A tryptophan on a loop, between a proline and a methionine, is the landmark of this site on the cystatin domain of Arabidopsis thaliana cysteine proteinase inhibitor 3. The binder facing it is a 65-residue minibinder that uses two helices.

Target sequence: GGVHDLRGNQNSGEIESLARFAIQEHNKQQNKILEFKKIVKAREQVVAGTMYHLTLEAKEGDQTKNFEAKVWVKPWMNFKQLQEFKESS

Starting binder: SERQREALRMLAEMAREFRQAMAELREELRRAGSRRGRRRIRRDMRSDARAFLRQVRRVYREFFN

This is the structural model for those sequences.
Amino acid sequence: GGVHDLRGNQNSGEIESLARFAIQEHNKQQNKILEFKKIVKAREQVVAGTMYHLTLEAKEGDQTKNFEAKVWVKPWMNFKQLQEFKESS
Amino acid sequence: SERQREALRMLAEMAREFRQAMAELREELRRAGSRRGRRRIRRDMRSDARAFLRQVRRVYREFFN
Repeated sequence: GGVHDLRGNQNSGEIESLARFAIQEHNKQQNKILEFKKIVKAREQVVAGTMYHLTLEAKEGDQTKNFEAKVWVKPWMNFKQLQEFKESS
Repeated sequence: SERQREALRMLAEMAREFRQAMAELREELRRAGSRRGRRRIRRDMRSDARAFLRQVRRVYREFFN
């Protein structure tokens, strides 16, 4: 489906958990040490589950940078997967 | 319509996954050795069923105006 502002009654703690998951997975998979700072923007997309489109601020060394992440969630089977993580151009 | 066919494919995929997840939890329940373990598994089954139904409603809302 289309990408929309959050409609799923998620609280800020739930979205922060997904953001931290994305950074943890990125750090592990790419051997990086990004530090989560804040969520700049969060949107959702109905697929088989939910695709969360997150714009994140994270610190790499002494520099604060923006990143885009896509996290696929299927709550009926406790599934989360980082689909995309990239620095914003 | 193509939107409705997309929704039906999505629902079918979700249903297959939900059936498999429930079957795995039922097997864990049969093999559980403690009351605490069985309570946790039953709680997970209820939680997953609620999450599945919520996602079905979201598909309906997104693809059927």

All structures and binding outcomes here are computed predictions, with nothing measured at the bench.

Target residues are labelled "target" throughout, and all others are the binder's. At the start, M14, E17, F18, D48, F52 and Q55 surround target W76, while M10 rests against target V47 and A48. E17 forms a salt bridge with target K74, R58 forms one with target E44, and E62 reaches the target's N-terminus. Each mutant is built from the best design so far, the incumbent, and compared with it.

## Mutant 1

Q: Which binds more strongly, the starting design or its mutant with A21→F and D48→N?

A: The mutant appears slightly stronger in the prediction and becomes the incumbent. Where alanine only grazed the loop, the phenyl ring lies against target M77 and N78. N48 keeps the contact with target W76 while shedding a charge. Either change could supply the small gain.

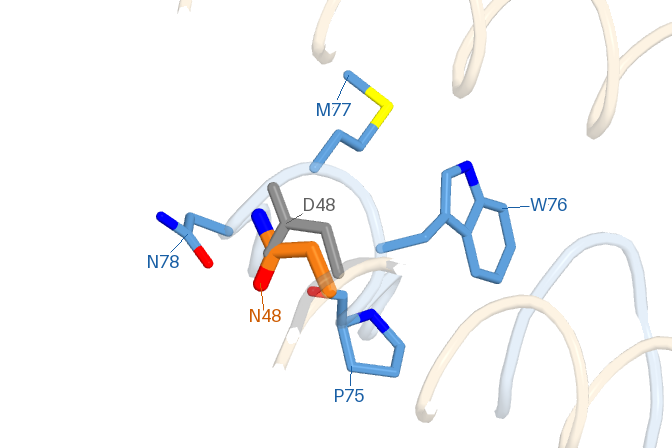
D48→N beside target P75, W76, M77 and N78, with the old side chain gray, the new one orange and the target residues blue. Dashes in these pictures mark polar contacts in a single prediction; some don't hold up in repeat predictions, and the text doesn't count them.

## Mutant 2

Q: What happens to predicted affinity with M10→I, M14→L, Q55→S and E62→H?

A: It falls sharply, and the incumbent stays. I10 and L14 keep their predecessors' partners, but serine loses the hydrogen bond to the backbone of target G49. Histidine loses those to target H4 and the backbone of target G2. The missing polar contacts are plausible culprits.

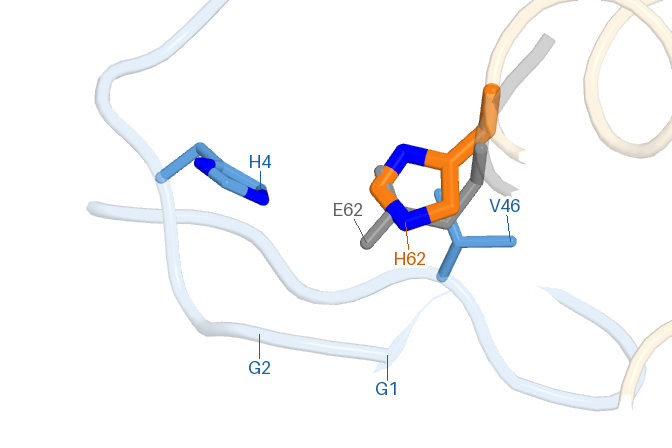
E62→H with target G1, G2, H4 and V46.

## Mutant 3

Q: If only improvements are worth keeping, does M10→L with N48→E qualify?

A: It doesn't; predicted binding goes down. Leucine still meets target V47 and A48, and glutamate adds a hydrogen bond to target N78. However, E17 and Q55 lose their hydrogen bonds to target W76 and G49, which may outweigh the addition.

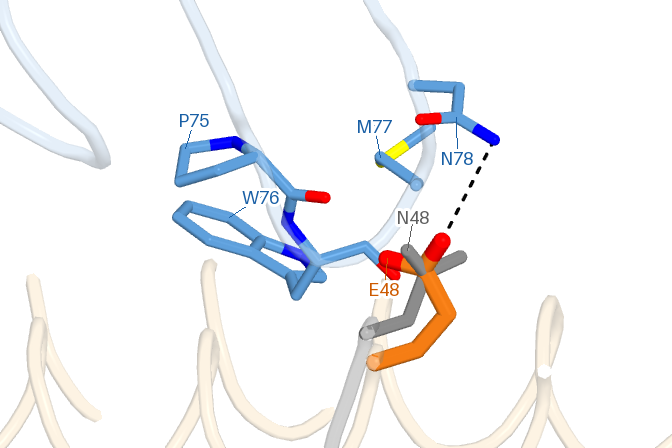
N48→E with target P75, W76, M77 and N78.

## Mutant 4

Q: Do M22→I and F52→Y enhance affinity over the incumbent?

A: No, predicted affinity is comparable, and neither is kept. Position 22 has no lasting contact with the target in either form. Tyrosine leans on target W76 as phenylalanine does, and its hydroxyl finds no partner across the interface.

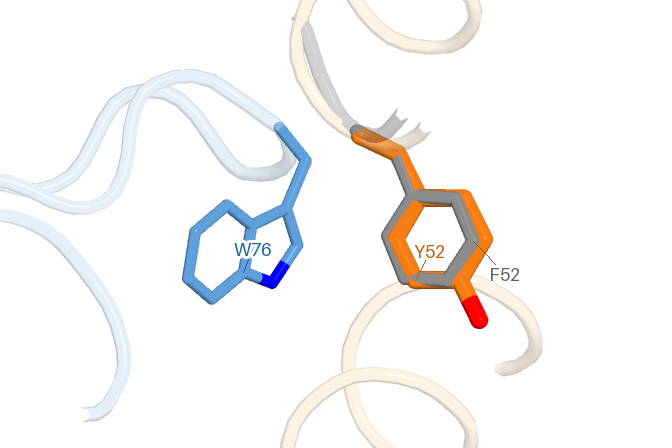
F52→Y beside target W76.

## Mutant 5

Q: Would M10→F and F63→K compromise the binder's hold?

A: Yes, the modelled hold weakens. F10 retains target V47 and A48, but lysine only brushes target G1, where the F63 ring rested. Neighbouring E62 also loses target G1, suggesting a looser fit at the N-terminus.

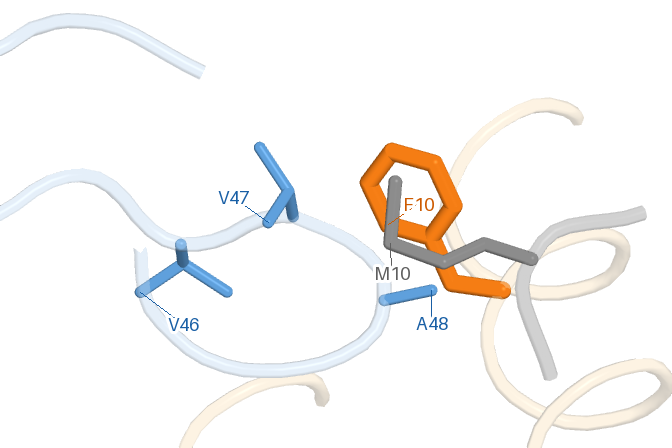
M10→F with target V46, V47 and A48.

## Mutant 6

Q: Is the mutant with N48→L and E62→I worse at binding than the incumbent?

A: Yes, it is predicted to be far worse. Leucine stays against target W76. Isoleucine keeps target V46, but its hydrocarbon side chain cannot reproduce glutamate's hydrogen bonds to target G2 and H4, a likely part of the cost.

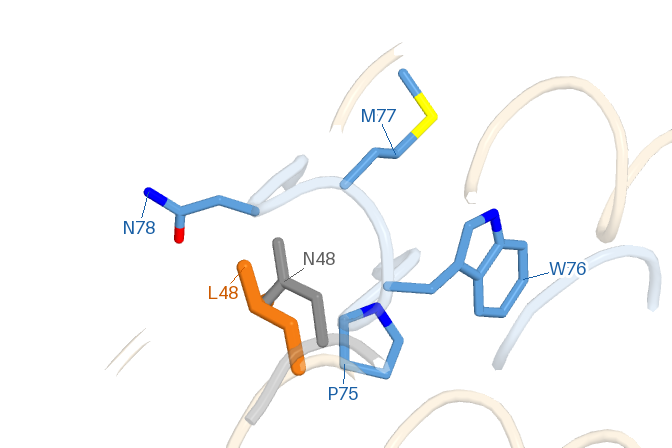
N48→L with target P75, W76, M77 and N78.

## Mutant 7

Q: How does the combination of M10→I, F21→A, N48→D and F63→Y rank against the incumbent?

A: The two look equivalent in the prediction, so the incumbent stays. Alanine gives up the ring's contacts with target M77 and N78, while tyrosine gains a hydrogen bond to the backbone of target G1. I10 and D48 keep the same partners. Gains and losses may cancel.

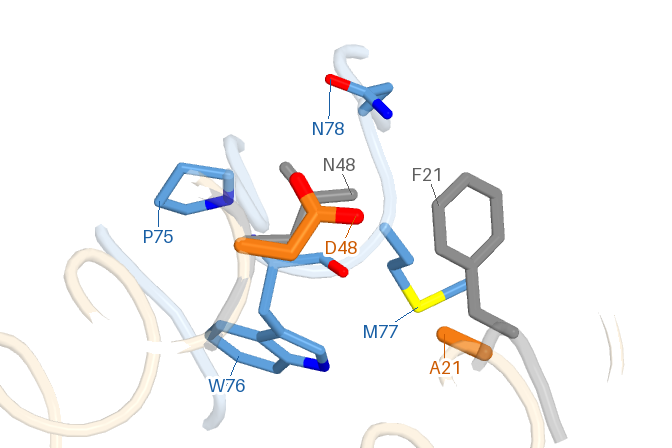
N48→D and F21→A with target P75, W76, M77 and N78.

## Mutant 8

Q: How does predicted affinity respond to E17→M, A51→L, F52→L and Q55→S?

A: It holds steady, and the changes are set aside. Methionine loses the salt bridge but still lies along target K74 and M77. The leucines keep target P75 and W76, and serine lets go of target G49. Neither that contact nor the salt bridge seems indispensable here.

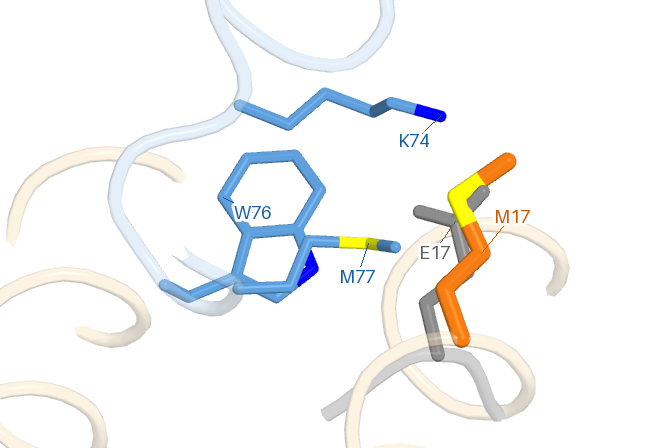
E17→M with target K74, W76 and M77.

## Mutant 9

Q: On a budget that covers only tighter binders, does F21→A with F63→Y make the cut?

A: It doesn't; computed binding drops. Tyrosine again bonds to the backbone of target G1, and alanine again largely withdraws from target M77 and N78. Mutant 7 carries both changes without a penalty, so their effect apparently depends on positions 10 or 48.

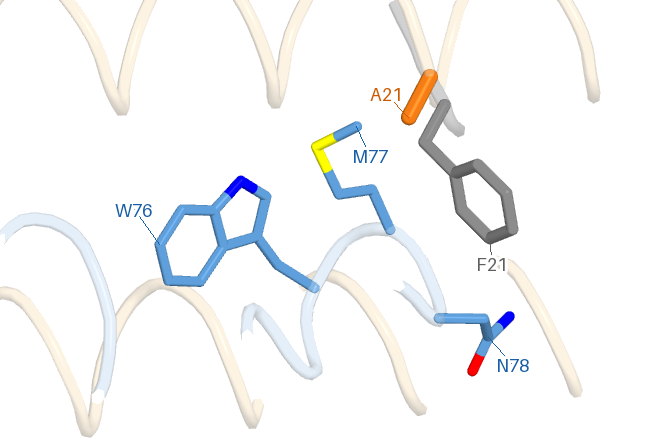
F21→A with target W76, M77 and N78.

## Mutant 10

Q: Do Q55→L and V59→Y give enhanced affinity?

A: No, predicted affinity is greatly diminished. Leucine loses the hydrogen bond to target G49. Tyrosine settles against target V46 and bonds to the backbone of target V47, while E62 loses target G1, G2 and V46. The large ring may be crowding the glutamate out.

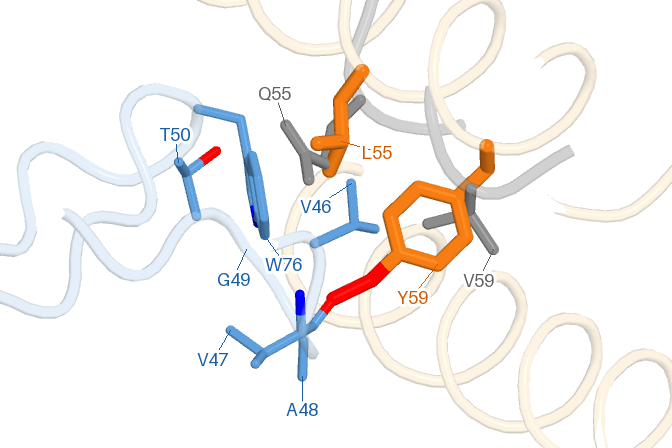
Q55→L and V59→Y with target V46, V47, G49 and W76.

## Mutant 11

Q: Are F18→I, F21→E, N48→W and R58→F likely to loosen the hold?

A: Yes, a weaker hold is predicted. Tryptophan spreads across target W76, M77 and N78, I18 keeps target W76, and E21 keeps only target M77. Phenylalanine forfeits arginine's salt bridge to target E44 and hydrogen bond to target T50. No single change can be blamed.

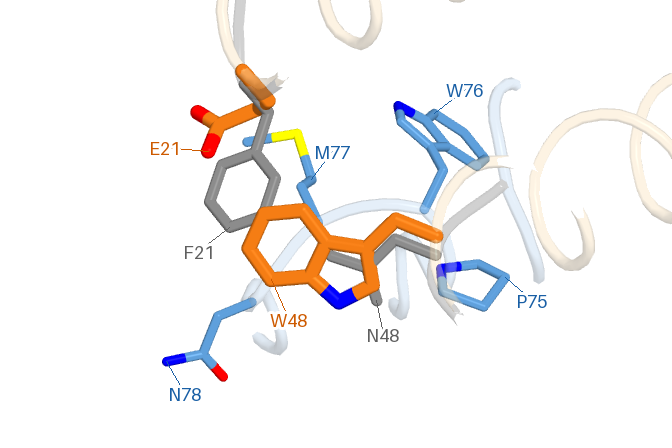
N48→W and F21→E with target P75, W76, M77 and N78.

## Mutant 12

Q: Do N48→I and E62→T make a worse binder than the incumbent?

A: Yes, much worse in the prediction. Isoleucine still touches target W76, but the short threonine scarcely reaches target V46 and loses target G1, G2 and H4. Polarity alone seems insufficient at position 62, where length or charge may also matter.

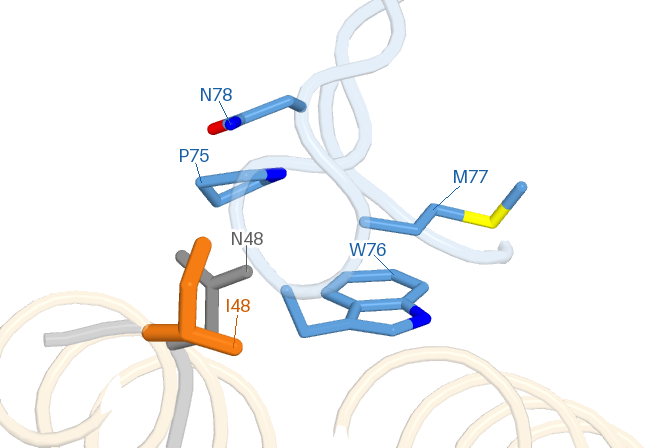
N48→I with target P75, W76, M77 and N78.

## Mutant 13

Q: Which binds more strongly, the incumbent or the mutant with M10→I, E13→Q, F18→D and M22→I?

A: The mutant is predicted to be stronger, and all four changes pass into the new incumbent. Q13 settles onto target A48, which glutamate only skimmed. I10 keeps target V47 and A48, D18 keeps target W76, and I22 stays off the interface. Elsewhere, E6 gains a hydrogen bond to the backbone of target G1. The first helix may sit better, but the credit belongs to the set.

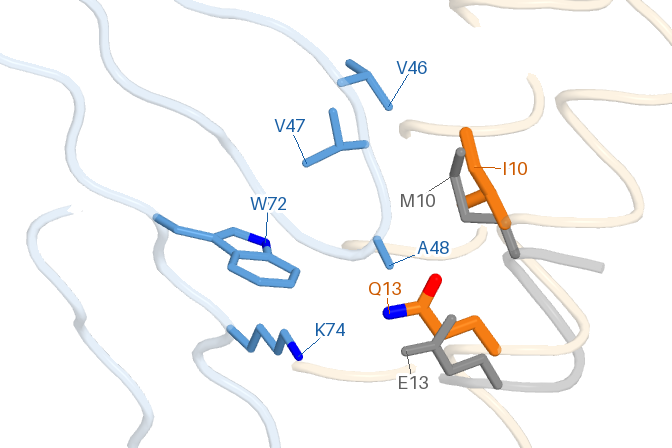
M10→I and E13→Q with target V46, V47, A48, W72 and K74.

## Mutant 14

Q: What do A7→G, F21→A, Q55→M and Y60→L do to predicted affinity?

A: It stays level, and the incumbent stands. Methionine trades the hydrogen bond to target G49 for a nonpolar contact with target V46, perhaps an even exchange. Alanine still reaches target M77, and positions 7 and 60 have no stable target partner.

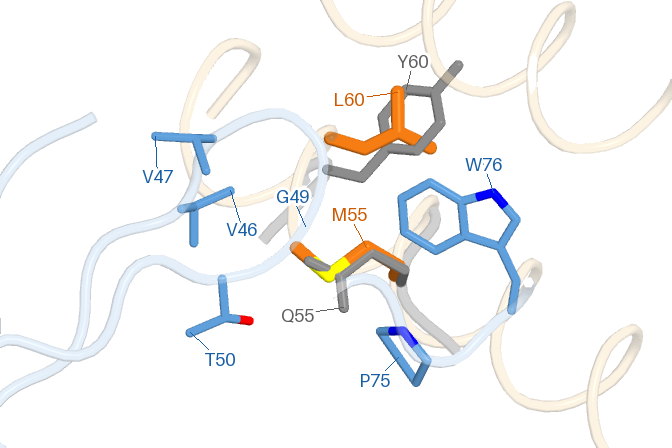
Q55→M and Y60→L with target V46, G49 and W76.

## Mutant 15

Q: If a mutant must improve binding to earn its place, does E17→I with N48→I qualify?

A: It doesn't; predicted binding drops steeply. I17 gains target W72 but loses the salt bridge to target K74. I48 cannot make the hydrogen bond that N48 now offers the backbone of target W76. Since mutant 8 tolerates losing the bridge, isoleucine's branched shape at either position may contribute.

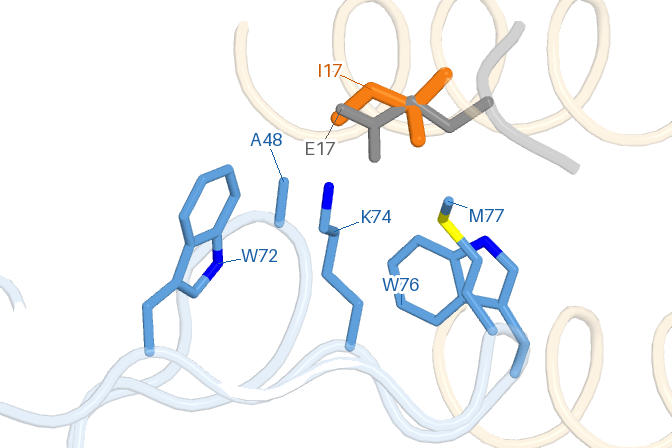
E17→I with target W72, K74, W76 and M77.

## Mutant 16

Q: Is affinity enhanced by Q4→R, R39→Q, N48→Y and A51→E?

A: No, computed affinity is comparable, and none is kept. Positions 4 and 39 lie off the interface, and E51 keeps target P75 and W76. Tyrosine loses the backbone hydrogen bond but lies against target W76 and N78, which may compensate.

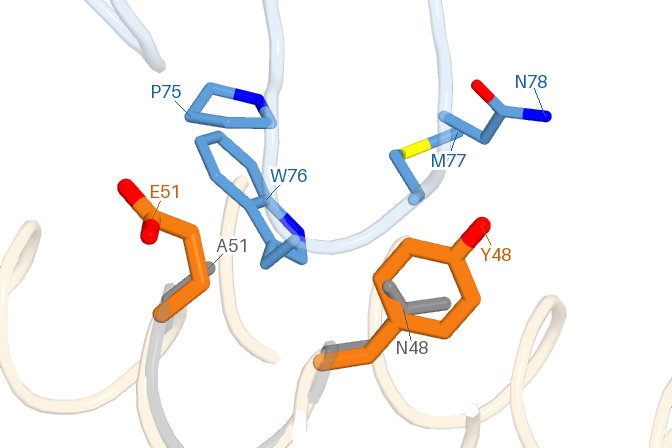
N48→Y and A51→E with target P75, W76, M77 and N78.

## Mutant 17

Q: Would F21→V and R58→L weaken the hold?

A: Unlikely; the modelled hold is about the same, and the incumbent remains. Valine keeps target M77. Leucine exchanges the polar links to target E44 and T50 for contact with target N9, whose backbone also gains a hydrogen bond from R54. The R58 salt bridge thus seems replaceable.

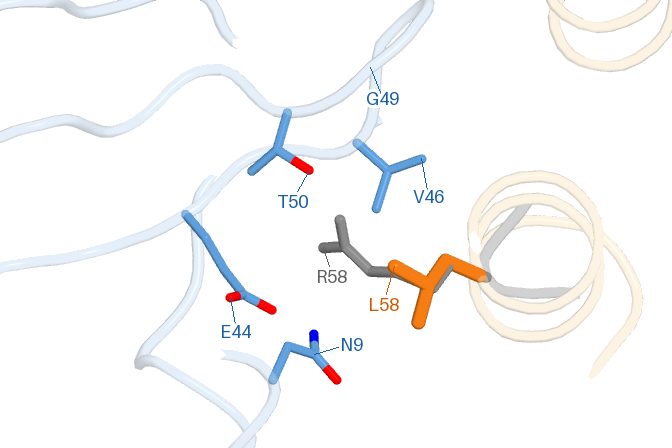
R58→L with target N9, E44 and T50.

## Mutant 18

Q: Is the mutant with D44→Q and Q55→S worse at binding than the incumbent?

A: No, it is predicted to be better and becomes the incumbent. Glutamine forms a hydrogen bond to target N78, where the shorter aspartate had no regular partner. Serine releases target G49 but keeps target W76. The new bond is a plausible source of the gain, though neither change is tested alone.

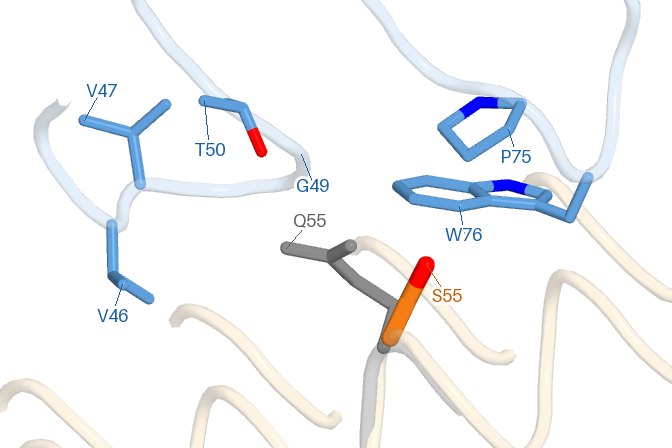
Q55→S with target G49, T50, P75 and W76.

## Mutant 19

Q: Where does F21→V with A51→W rank against the incumbent?

A: They look equivalent in predicted binding, so the incumbent stays. Tryptophan covers target W76 as well as target P75. Position 21 and Q44 both lose target N78, while N48 gains a hydrogen bond to it. The contacts seem to be redistributed with no net benefit.

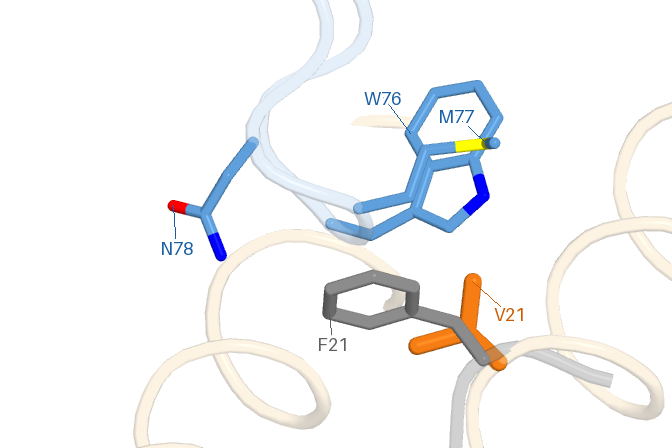
F21→V with target W76, M77 and N78.

## What the target wants

The best design overall is mutant 18, predicted to bind far better than the start, with a confidently modelled interface. It carries M10→I, E13→Q, F18→D, A21→F, M22→I, D44→Q, D48→N and Q55→S.

Final binder: SERQREALRILAQMAREDRQFIAELREELRRAGSRRGRRRIRRQMRSNARAFLRSVRRVYREFFN

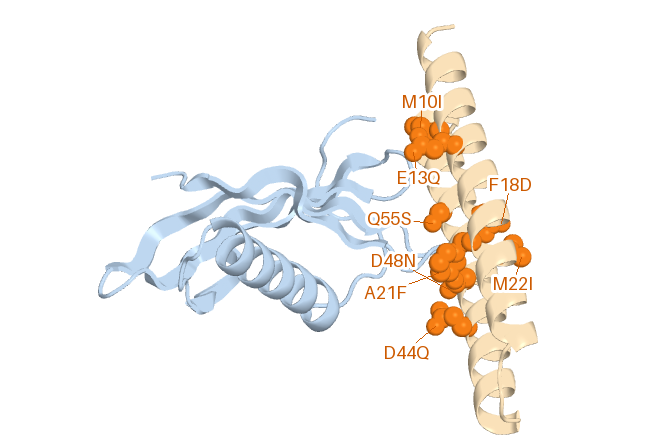
The final complex, with the target pale blue, the binder pale orange and the side chains that differ from the start as orange spheres.

The predictions favor a binder that encloses target W76 while holding the target's N-terminus. M14, F52 and S55 line the tryptophan, F21 covers target M77 and N78, and the neutral amides N48 and Q44 form hydrogen bonds to the same loop. Nonpolar I10 suits target V47 and A48, with Q13 alongside.

At the N-terminus, they favor a long acidic side chain at position 62. Glutamate bonds to target G2 and H4 and pairs with target R7, while E6 and F63 meet target G1. Every mutant that replaces E62 fares far worse, although each carries other changes too.

There appears to be more freedom at positions 51, 52 and 55, and either salt bridge at E17 or R58 can go in some combinations. The predictions argue against replacing E62, against a bulky neighbour such as tyrosine at 59, and against leucine or isoleucine at 48, with each warning inferred from combined changes.